The binder covered a surface of a thermonuclease family protein from Cyanophyceae that was formed by an exposed β-strand, the charged loop leading into it and the neighbouring helices, which offered both nonpolar and charged side chains. All structures and outcomes described here were computed rather than measured, and real binding may differ.

Target sequence: MKFKTLLNAAVLFIGLGLAAYSQLNKGSQSEQVTVVPQSAETREFERWQLKEGSIYDGDTLRVVRGDEELKIRFCGIDAPERDQEFGIESRDYLRSLVDMGNGELMIVPIEKDRYGRTVAEVYVPDRKTSAINLNLEMVRAGYAWHYAQYSDTCTMRDQLIAAEGMAKQEKAGIWTGNPQPPWEFRKANK

Starting sequence of the 65-residue minibinder: MSEYEKLKEEFKKYGVFVNGKKDNKFSVTITVPEGKIFRSFFVDFENKEELLEYMRNLLEEVKKQ

Computed backbone of the complex, before any changes:
């Protein structure tokens, strides 16, 4: 299966770094050494804490760091409105994802929108060199749409397309039915 | 099409996504489906040639799977 192969490749890549380090100390189990370039470094992440009680939908939240506070808009996705079908479920799913990381978030800012929100990629750190992408998770689980109209500046557009396709095929969340997208819901309820 | 863009397209055939984030640090995010989640790995390089060599080697490993 290609997914199993992809997982193995990712594990091998991390494991090659560990194996090379091991070999400096031992030198017994190395087979094919693919040396990770010395210049390959983990990216420094902007670490923030969720502002308690700030999640009311599936595509916005606030974060704090010292005296700084940012209103975050998830790049490239659009979650159901709070009063829309699946709105509460979408909110609750985002809350559960953030809770898995004990409220710690990595924010990669893309731009400021006209409302003063930081449009961003949002991650939960889960290992020293990796993270779970919450923009993709919301779409993959069927609790947000890929917002194609506004995803041109979002670097994960291809991943969002793939995640939405998987959600549709699995009939996850909003895809259990024939859902109205939030931009149409907003237009209809003006 | 640049070698970088060609390599990104090849990775997609295996469900792997490589994206540049910013300016001159030659930083990429590598995103892989891992069961029911997407996991991202963050890798920085000193220059373009180191990035490309890394991508070539990773793609060879991915193809072996």
């Amino acid at each position: 299966m290609k997914f199993k192969t992809l997982l193995n490749a990712a594990v091998l890549f991390i494991g090659l770094g560990l194996a090379a380090y091991s070999q400096l100390n031992k030198g017994s189990q190395s087979e094919q050494v693919t040396v990770v370039p010395q210049s390959a470094e983990t990216r420094e992440f902007e670490r923030w804490q969720l502002k308690e009680g700030s999640i009311y939908d599936g595509d916005t939240l606030r974060v704090v760091r010292g005296d700084e506070e940012l209103k975050i808009r998830f790049c490239g996705i659009d979650a159901p409105e709070r009063d829309q079908e699946f709105g509460i479920e979408s909110r609750d799913y985002l809350r559960s994802l953030v809770d898995m990381g004990n409220g710690e978030l990595m924010i990669v800012p893309i731009e400021k929108d006209r409302y003063g929100r930081t449009v961003a990629e949002v991650y939960v750190p889960d290992r020293k060199t990796s993270a779970i992408n919450l923009n993709l998770e919301m779409v993959r689980a069927g609790y947000a749409w890929h917002y194609a109209q506004y995803s041109d500046t979002c670097t994960m557009r291809d991943q969002l397309i793939a995640a939405e396709g998987m959600a549709k095929q699995e009939k996850a969340g909003i895809w259990t039915g024939n859902p109205q997208p939030p931009w149409e819901f907003r237009k209809a309820n003006k | 099409m640049s070698e970088y863009e060609k390599l990104k397209e090849e990775f997609k055939k295996y469900g792997v996504f490589v994206n540049g984030k910013k300016d001159n640090k030659f930083s990429v995010t590598i995103t892989v489906p891992e069961g029911k989640i997407f996991r991202s790995f963050f890798v920085d390089f000193e220059n373009k040639e180191e990035l490309l060599e890394y991508m070539r080697n990773l793609l060879e490993e991915v193809k072996k799977q």

In the starting model, the binder's third strand lay along the target, with binder S40 pairing through its backbone with target A131. Each variant was made from, and compared with, the best design up to that point, called the parent sequence.

## Variant 1: I37F

The mutation I37F, in the binder's third strand, was predicted to be helpful. Isoleucine had rested against target I132, and phenylalanine kept that contact while also reaching E137. The binder shifted, so that its F38 formed a backbone hydrogen bond with target N133 and its Y54 left target P37. The larger ring probably covered this patch more fully and may have helped seat the strand. This variant became the parent sequence.

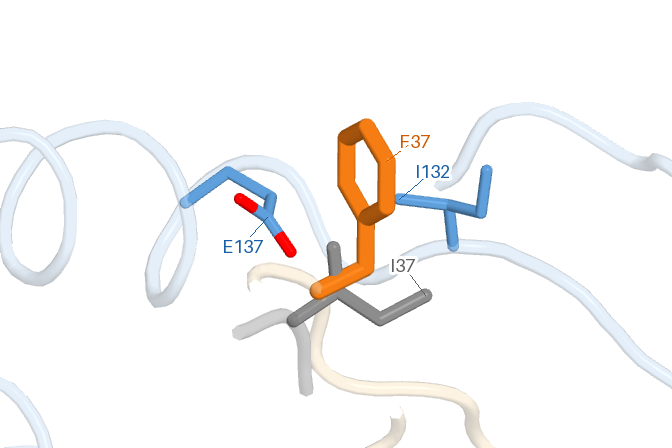
Binder mutation I37F beside target I132 and E137, with the old side chain in gray, the new one in orange and target residues in blue. The close-ups each come from a single predicted structure, whose polar contacts are dashed; the text follows the consensus of the predictions, so the two can differ.

## Variant 2: F17V and E34A

Together, F17V and E34A were predicted to be very harmful. In the first strand, binder F17 had lain against D158 and Q159 of a target helix, whereas valine reached only Q159. Binder position 34, in the second strand, merely grazed the target before and after. Loss of aromatic coverage on the helix was a plausible cause, although the mutations were not separated and the binder also moved. Neither was kept.

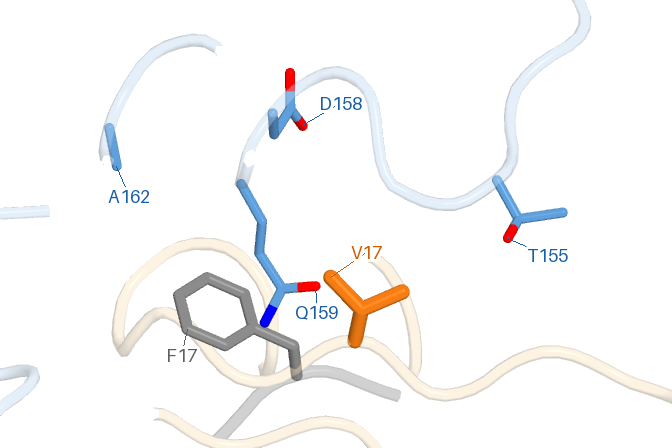
Binder mutation F17V with target T155, D158, Q159 and A162.

## Variant 3: K12E, E34N, F41K and V62L

The combination of K12E, E34N, F41K and V62L was predicted to be harmful. In the binder's first helix, K12E replaced a salt bridge to target D158 with a pairing of like charges. Binder F41 had packed against target S130, while lysine instead hydrogen-bonded to the backbone of target T34. Binder N34 gained a hydrogen bond to target R127, and position 62 made no consistent contact in either form. Charge repulsion and lost aromatic packing may both have contributed, and the parent sequence was retained.

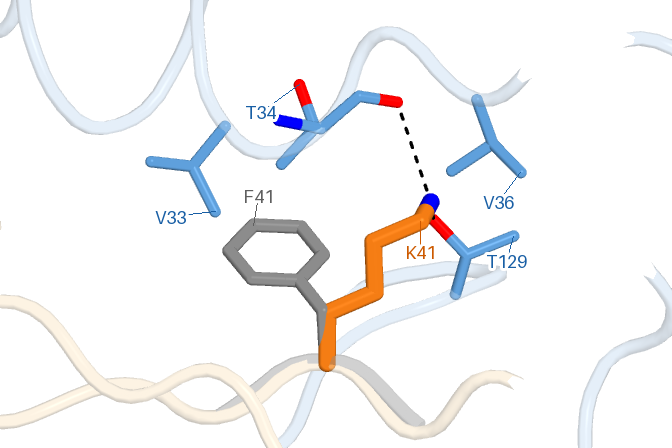
Binder mutation F41K near target V33, T34, V36 and T129, with the old binder laid onto the new pose.

## Variant 4: S40R and F42Y

Introducing S40R and F42Y into the third strand was predicted to be severely harmful. Binder S40 had sat against target Y123 while pairing with A131, and binder F42 had contacted target R43, M106, Y123 and A131. The variant could not be placed reliably on the target, so its contacts were unknown. A long arginine may have crowded the serine's site, or the tyrosine hydroxyl may have suited its largely nonpolar surroundings poorly. Both mutations were discarded.

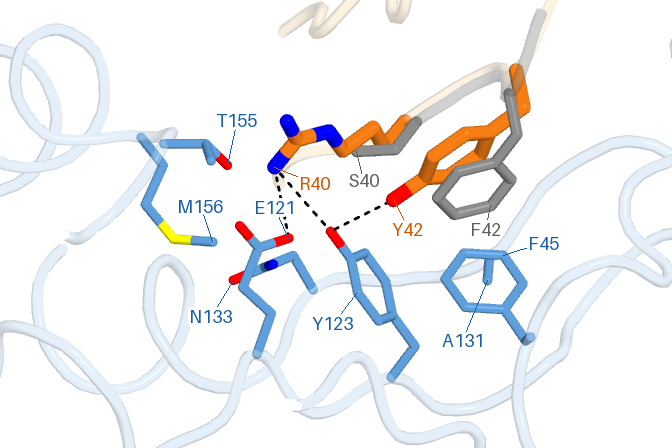
Binder mutations S40R and F42Y with target residues including F45, Y123, A131 and N133.

## Variant 5: S40D and Q65E

S40D paired with Q65E was predicted to be helpful. Binder D40 preserved the backbone pairing with target A131 and added hydrogen bonds to Y123 and N133, both of which can donate to a carboxylate. At the binder's C-terminus, Q65E gave up a contact with target L12. In the adjusted pose, binder E34 formed a salt bridge with target R127, and binder T31 hydrogen-bonded to target Q159. These polar contacts offered a possible explanation, but the gain could not be assigned to either mutation alone. Both entered the parent sequence.

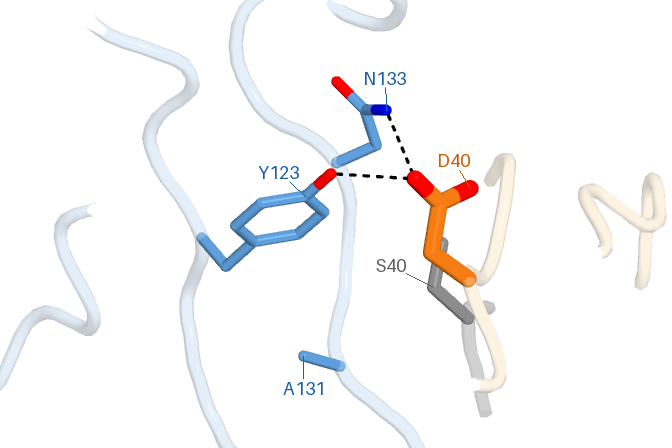
Binder mutation S40D with target Y123, A131 and N133.

## Variant 6: F37L

On its own, F37L was predicted to be very harmful. Binder F37 had spanned target M100, I132 and E137, of which leucine retained only E137. The binder also shifted, and the backbone of its K36 lost a hydrogen bond to target R140. Taken with the earlier comparison against isoleucine, this suggested that a broad aromatic ring fitted the site better than a branched aliphatic side chain. F37 was kept.

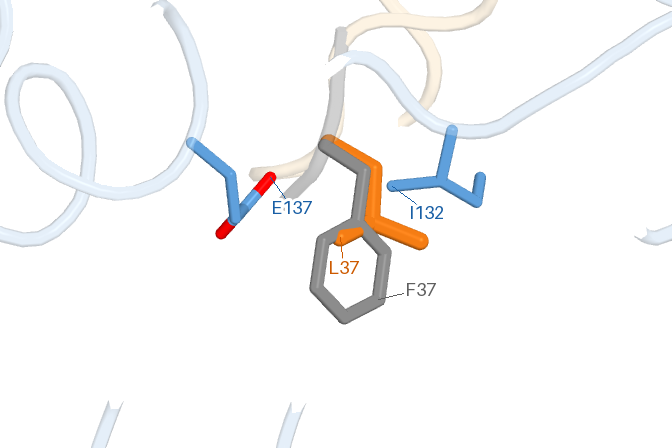
Binder mutation F37L beside target I132 and E137, with the old binder laid onto the new pose.

## Variant 7: K21Q and F41W

For K21Q with F41W, the predicted effect was harmful. Binder position 21, in a loop, stayed at the fringe of the interface. Binder F41 had contacted target V36, S39 and S130, while tryptophan lay against V35, T129 and S130. Backbone hydrogen bonds from binder K36 to target R140 and from binder F42 to target A40 disappeared, although new bonds formed with target R43. Accommodating the bulkier ring may have displaced the strand. The parent sequence was unchanged.

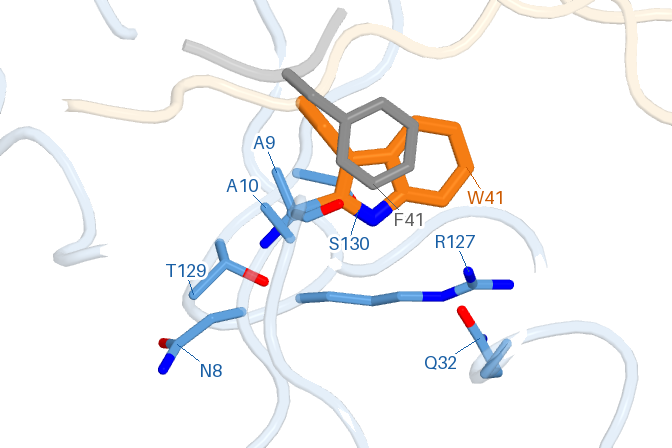
Binder mutation F41W with target residues including R127, T129 and S130.

## Variant 8: R39E

The charge reversal R39E, in the third strand, was predicted to be harmful. Arginine had formed a salt bridge with D126 in the target loop, despite lying close to the positive R127. Glutamate hydrogen-bonded to target S130 but placed a negative charge beside D126, and the salt bridge from binder E34 to target R127 was also lost. Complementing D126 therefore appeared to matter more at this position than avoiding R127. Binder R39 was retained.

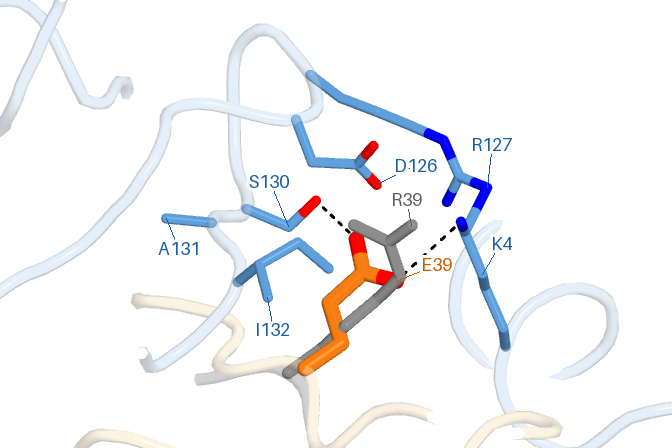
Binder mutation R39E with target residues including D126, R127, S130 and I132.

## Variant 9: V32A, P33Y, K36G and E65Q

As a set, V32A, P33Y, K36G and E65Q were predicted to be helpful. In the second strand, binder P33 had made no lasting contact, whereas tyrosine packed against target L7, R140 and M166. Binder A32 remained peripheral, the loop at G36 lost its backbone hydrogen bond to target R140, and the restored Q65 touched target A9. Hydrogen bonds from binder N19 and T31 to the target were also lost. The new aromatic packing may have outweighed these losses, perhaps aided by a more flexible glycine loop, but no mutation was tested alone. All four were carried into the parent sequence.

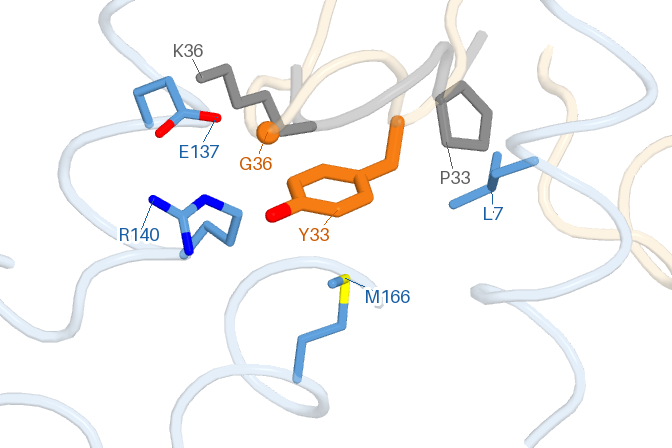
Binder mutations P33Y and K36G with target L7, E137, R140 and M166.

## Variant 10: F17E, K21R, F38A and D40P

Combining F17E, K21R, F38A and D40P was predicted to be severely harmful. No dependable pose emerged, leaving only the former contacts to interpret. Binder F17 had lain beside the acidic target D158, which could repel glutamate, and binder K21 had touched target E44. Binder F38 had covered target L136, R140, A163 and M166, an area too broad for alanine. Proline lacks a backbone NH and could have disrupted the pairing of binder position 40 with target A131. Any of these changes may have contributed, and none was kept.

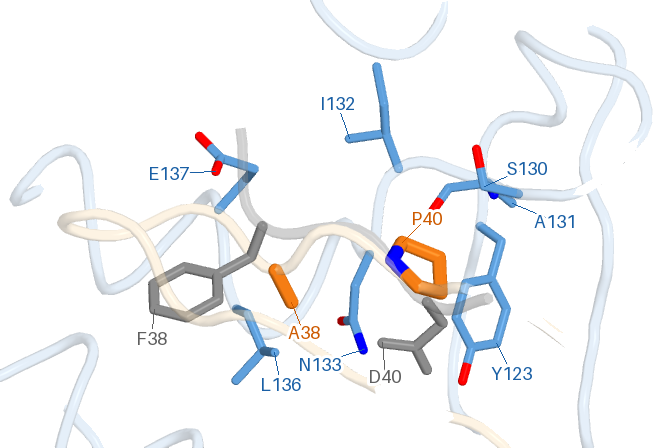
Binder mutations F38A and D40P near target Y123, A131, N133 and L136, with the variant laid onto the earlier design's pose.

## Variant 11: Y14H and D44E

Y14H and D44E were together predicted to be harmless, with no clear benefit. Binder position 14, in the first helix, only brushed the target with either side chain. Binder D44 had touched target P37, while glutamate contacted A40 and paired through its backbone with Q38, but also approached the like-charged target E44. Gains and costs at this end of the third strand may have cancelled. The parent sequence stayed as it was.

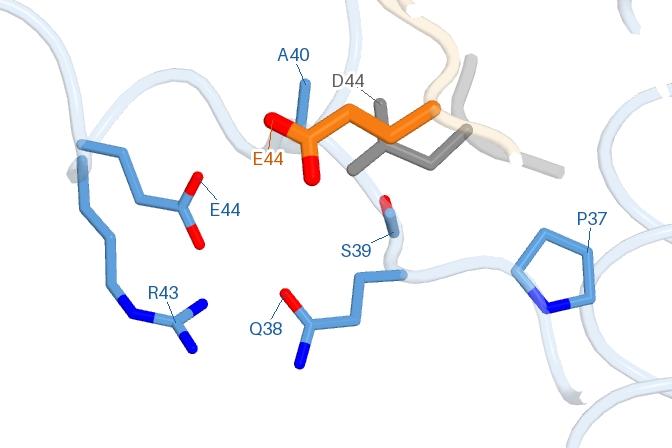
Binder mutation D44E with target residues including P37, Q38, A40 and E44.

## Variant 12: S27K and F41Y

The predicted effect of S27K with F41Y was neutral. Binder K27, in the second strand, scarcely reached target R43. Binder Y41 kept the contact with target S130 and exchanged packing against V11 and I14 for a hydrogen bond to R127. A ring of similar size thus seemed acceptable here, with the hydroxyl bringing no evident net advantage. Neither mutation was carried forward.

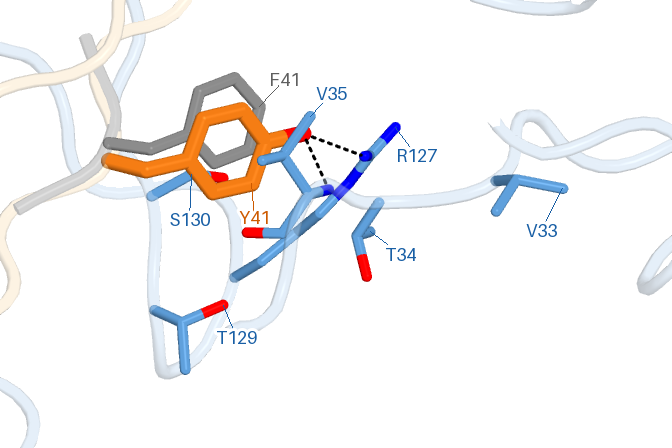
Binder mutation F41Y near target R127, T129 and S130, with the old binder laid onto the new pose.

## Variant 13: A32V, F38A, Y54A and V62L

The variant carrying A32V, F38A, Y54A and V62L was predicted to be harmful. Binder A38 kept its backbone hydrogen bonds to target N133 and E137 and still touched L136, but no longer packed against R140, A163 or M166. In the binder's second helix, V62L lost a contact with target A10, while binder positions 32 and 54 were marginal throughout. Removal of the ring at position 38 was the most plausible cause, though it was not isolated. The parent sequence was retained.

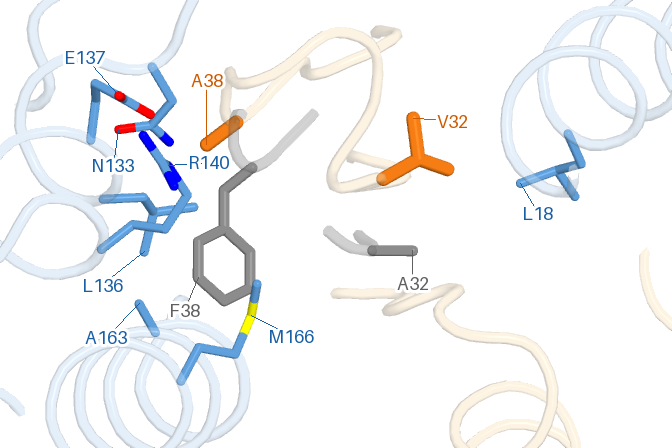
Binder mutations F38A and A32V with target residues including L136, R140, A163 and M166.

## Variant 14: D40S

The reversion D40S was predicted to be harmless, leaving the design about level with the parent sequence. Serine lost the hydrogen bonds to target Y123 and N133 but still packed against Y123 and paired with A131. Elsewhere, binder N19 regained hydrogen bonds to target T155 and Q159, and binder D44 formed a salt bridge with target R43. The aspartate's side-chain bonds thus appeared dispensable in this background, which cautioned against crediting them with the gain in variant 5. D40 remained in the parent sequence.

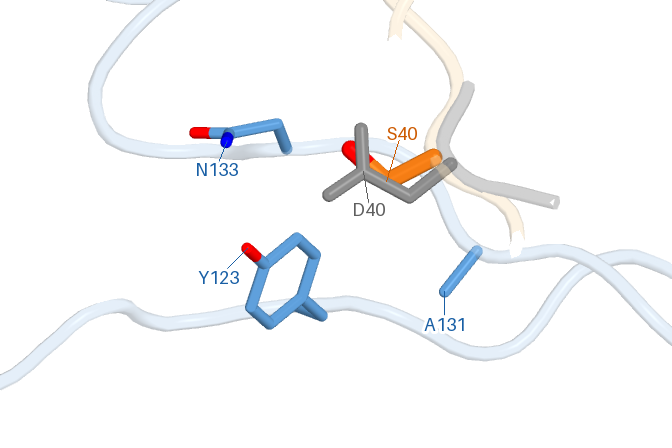
Binder mutation D40S with target Y123, A131 and N133.

## Variant 15: F37L, F38D, F42H and E61K

Made together, F37L, F38D, F42H and E61K were predicted to be very harmful. Binder L37 fell short of target M100. Binder D38 formed a salt bridge with target R140, but lay near the acidic E137 and lost A163 and M166. Binder H42 left target M106, S130 and A131, and its backbone paired with target E41 instead of T129. Binder K61 had no stable contact. The new salt bridge probably could not compensate for so much lost nonpolar packing, and none of the mutations was kept.

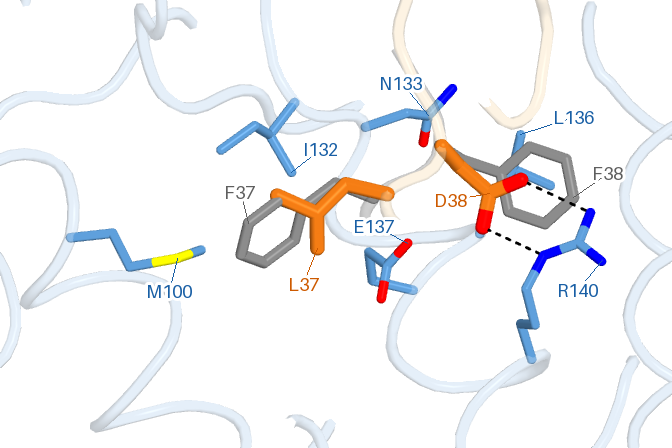
Binder mutations F38D and F37L near target M100, I132, L136, E137 and R140, with the old binder laid onto the new pose.

## Features favored by the predictions

The best design overall was variant 9, which was predicted to be far better than the starting design and differed from it by V32A, P33Y, K36G, I37F and S40D.

Final sequence: MSEYEKLKEEFKKYGVFVNGKKDNKFSVTITAYEGGFFRDFFVDFENKEELLEYMRNLLEEVKKQ

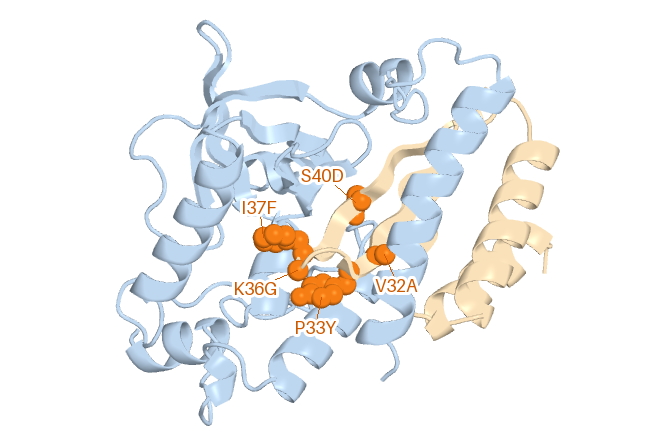
The whole final complex, with the target in pale blue, the binder in pale orange and side chains that differ from the start as orange spheres.

The predictions favored a binder strand that paired through its backbone with target T129, A131 and N133 and placed aromatic rings on the surrounding surface. The clearest preference was for phenylalanine at binder position 37, against target M100, I132 and E137. Arginine at binder position 39, facing target D126, was also preferred to glutamate in a direct comparison.

Evidence from combined mutations supported binder F38 against target L136, R140, A163 and M166, binder F42 against target F45 and M106, and binder Y33 against target R140 and M166. It likewise supported keeping binder F17 and the positive K12 beside target D158. Binder position 40 accepted a small polar residue, either serine or aspartate, and position 41 accepted phenylalanine or tyrosine.

The predictions disfavored aliphatic side chains at binder position 37 and a negative charge at 39. With less certainty, because other mutations accompanied them, they also argued against a negative charge at 12, small or acidic residues at 17 and 38, arginine or proline at 40, lysine or tryptophan at 41, and more polar rings at 42.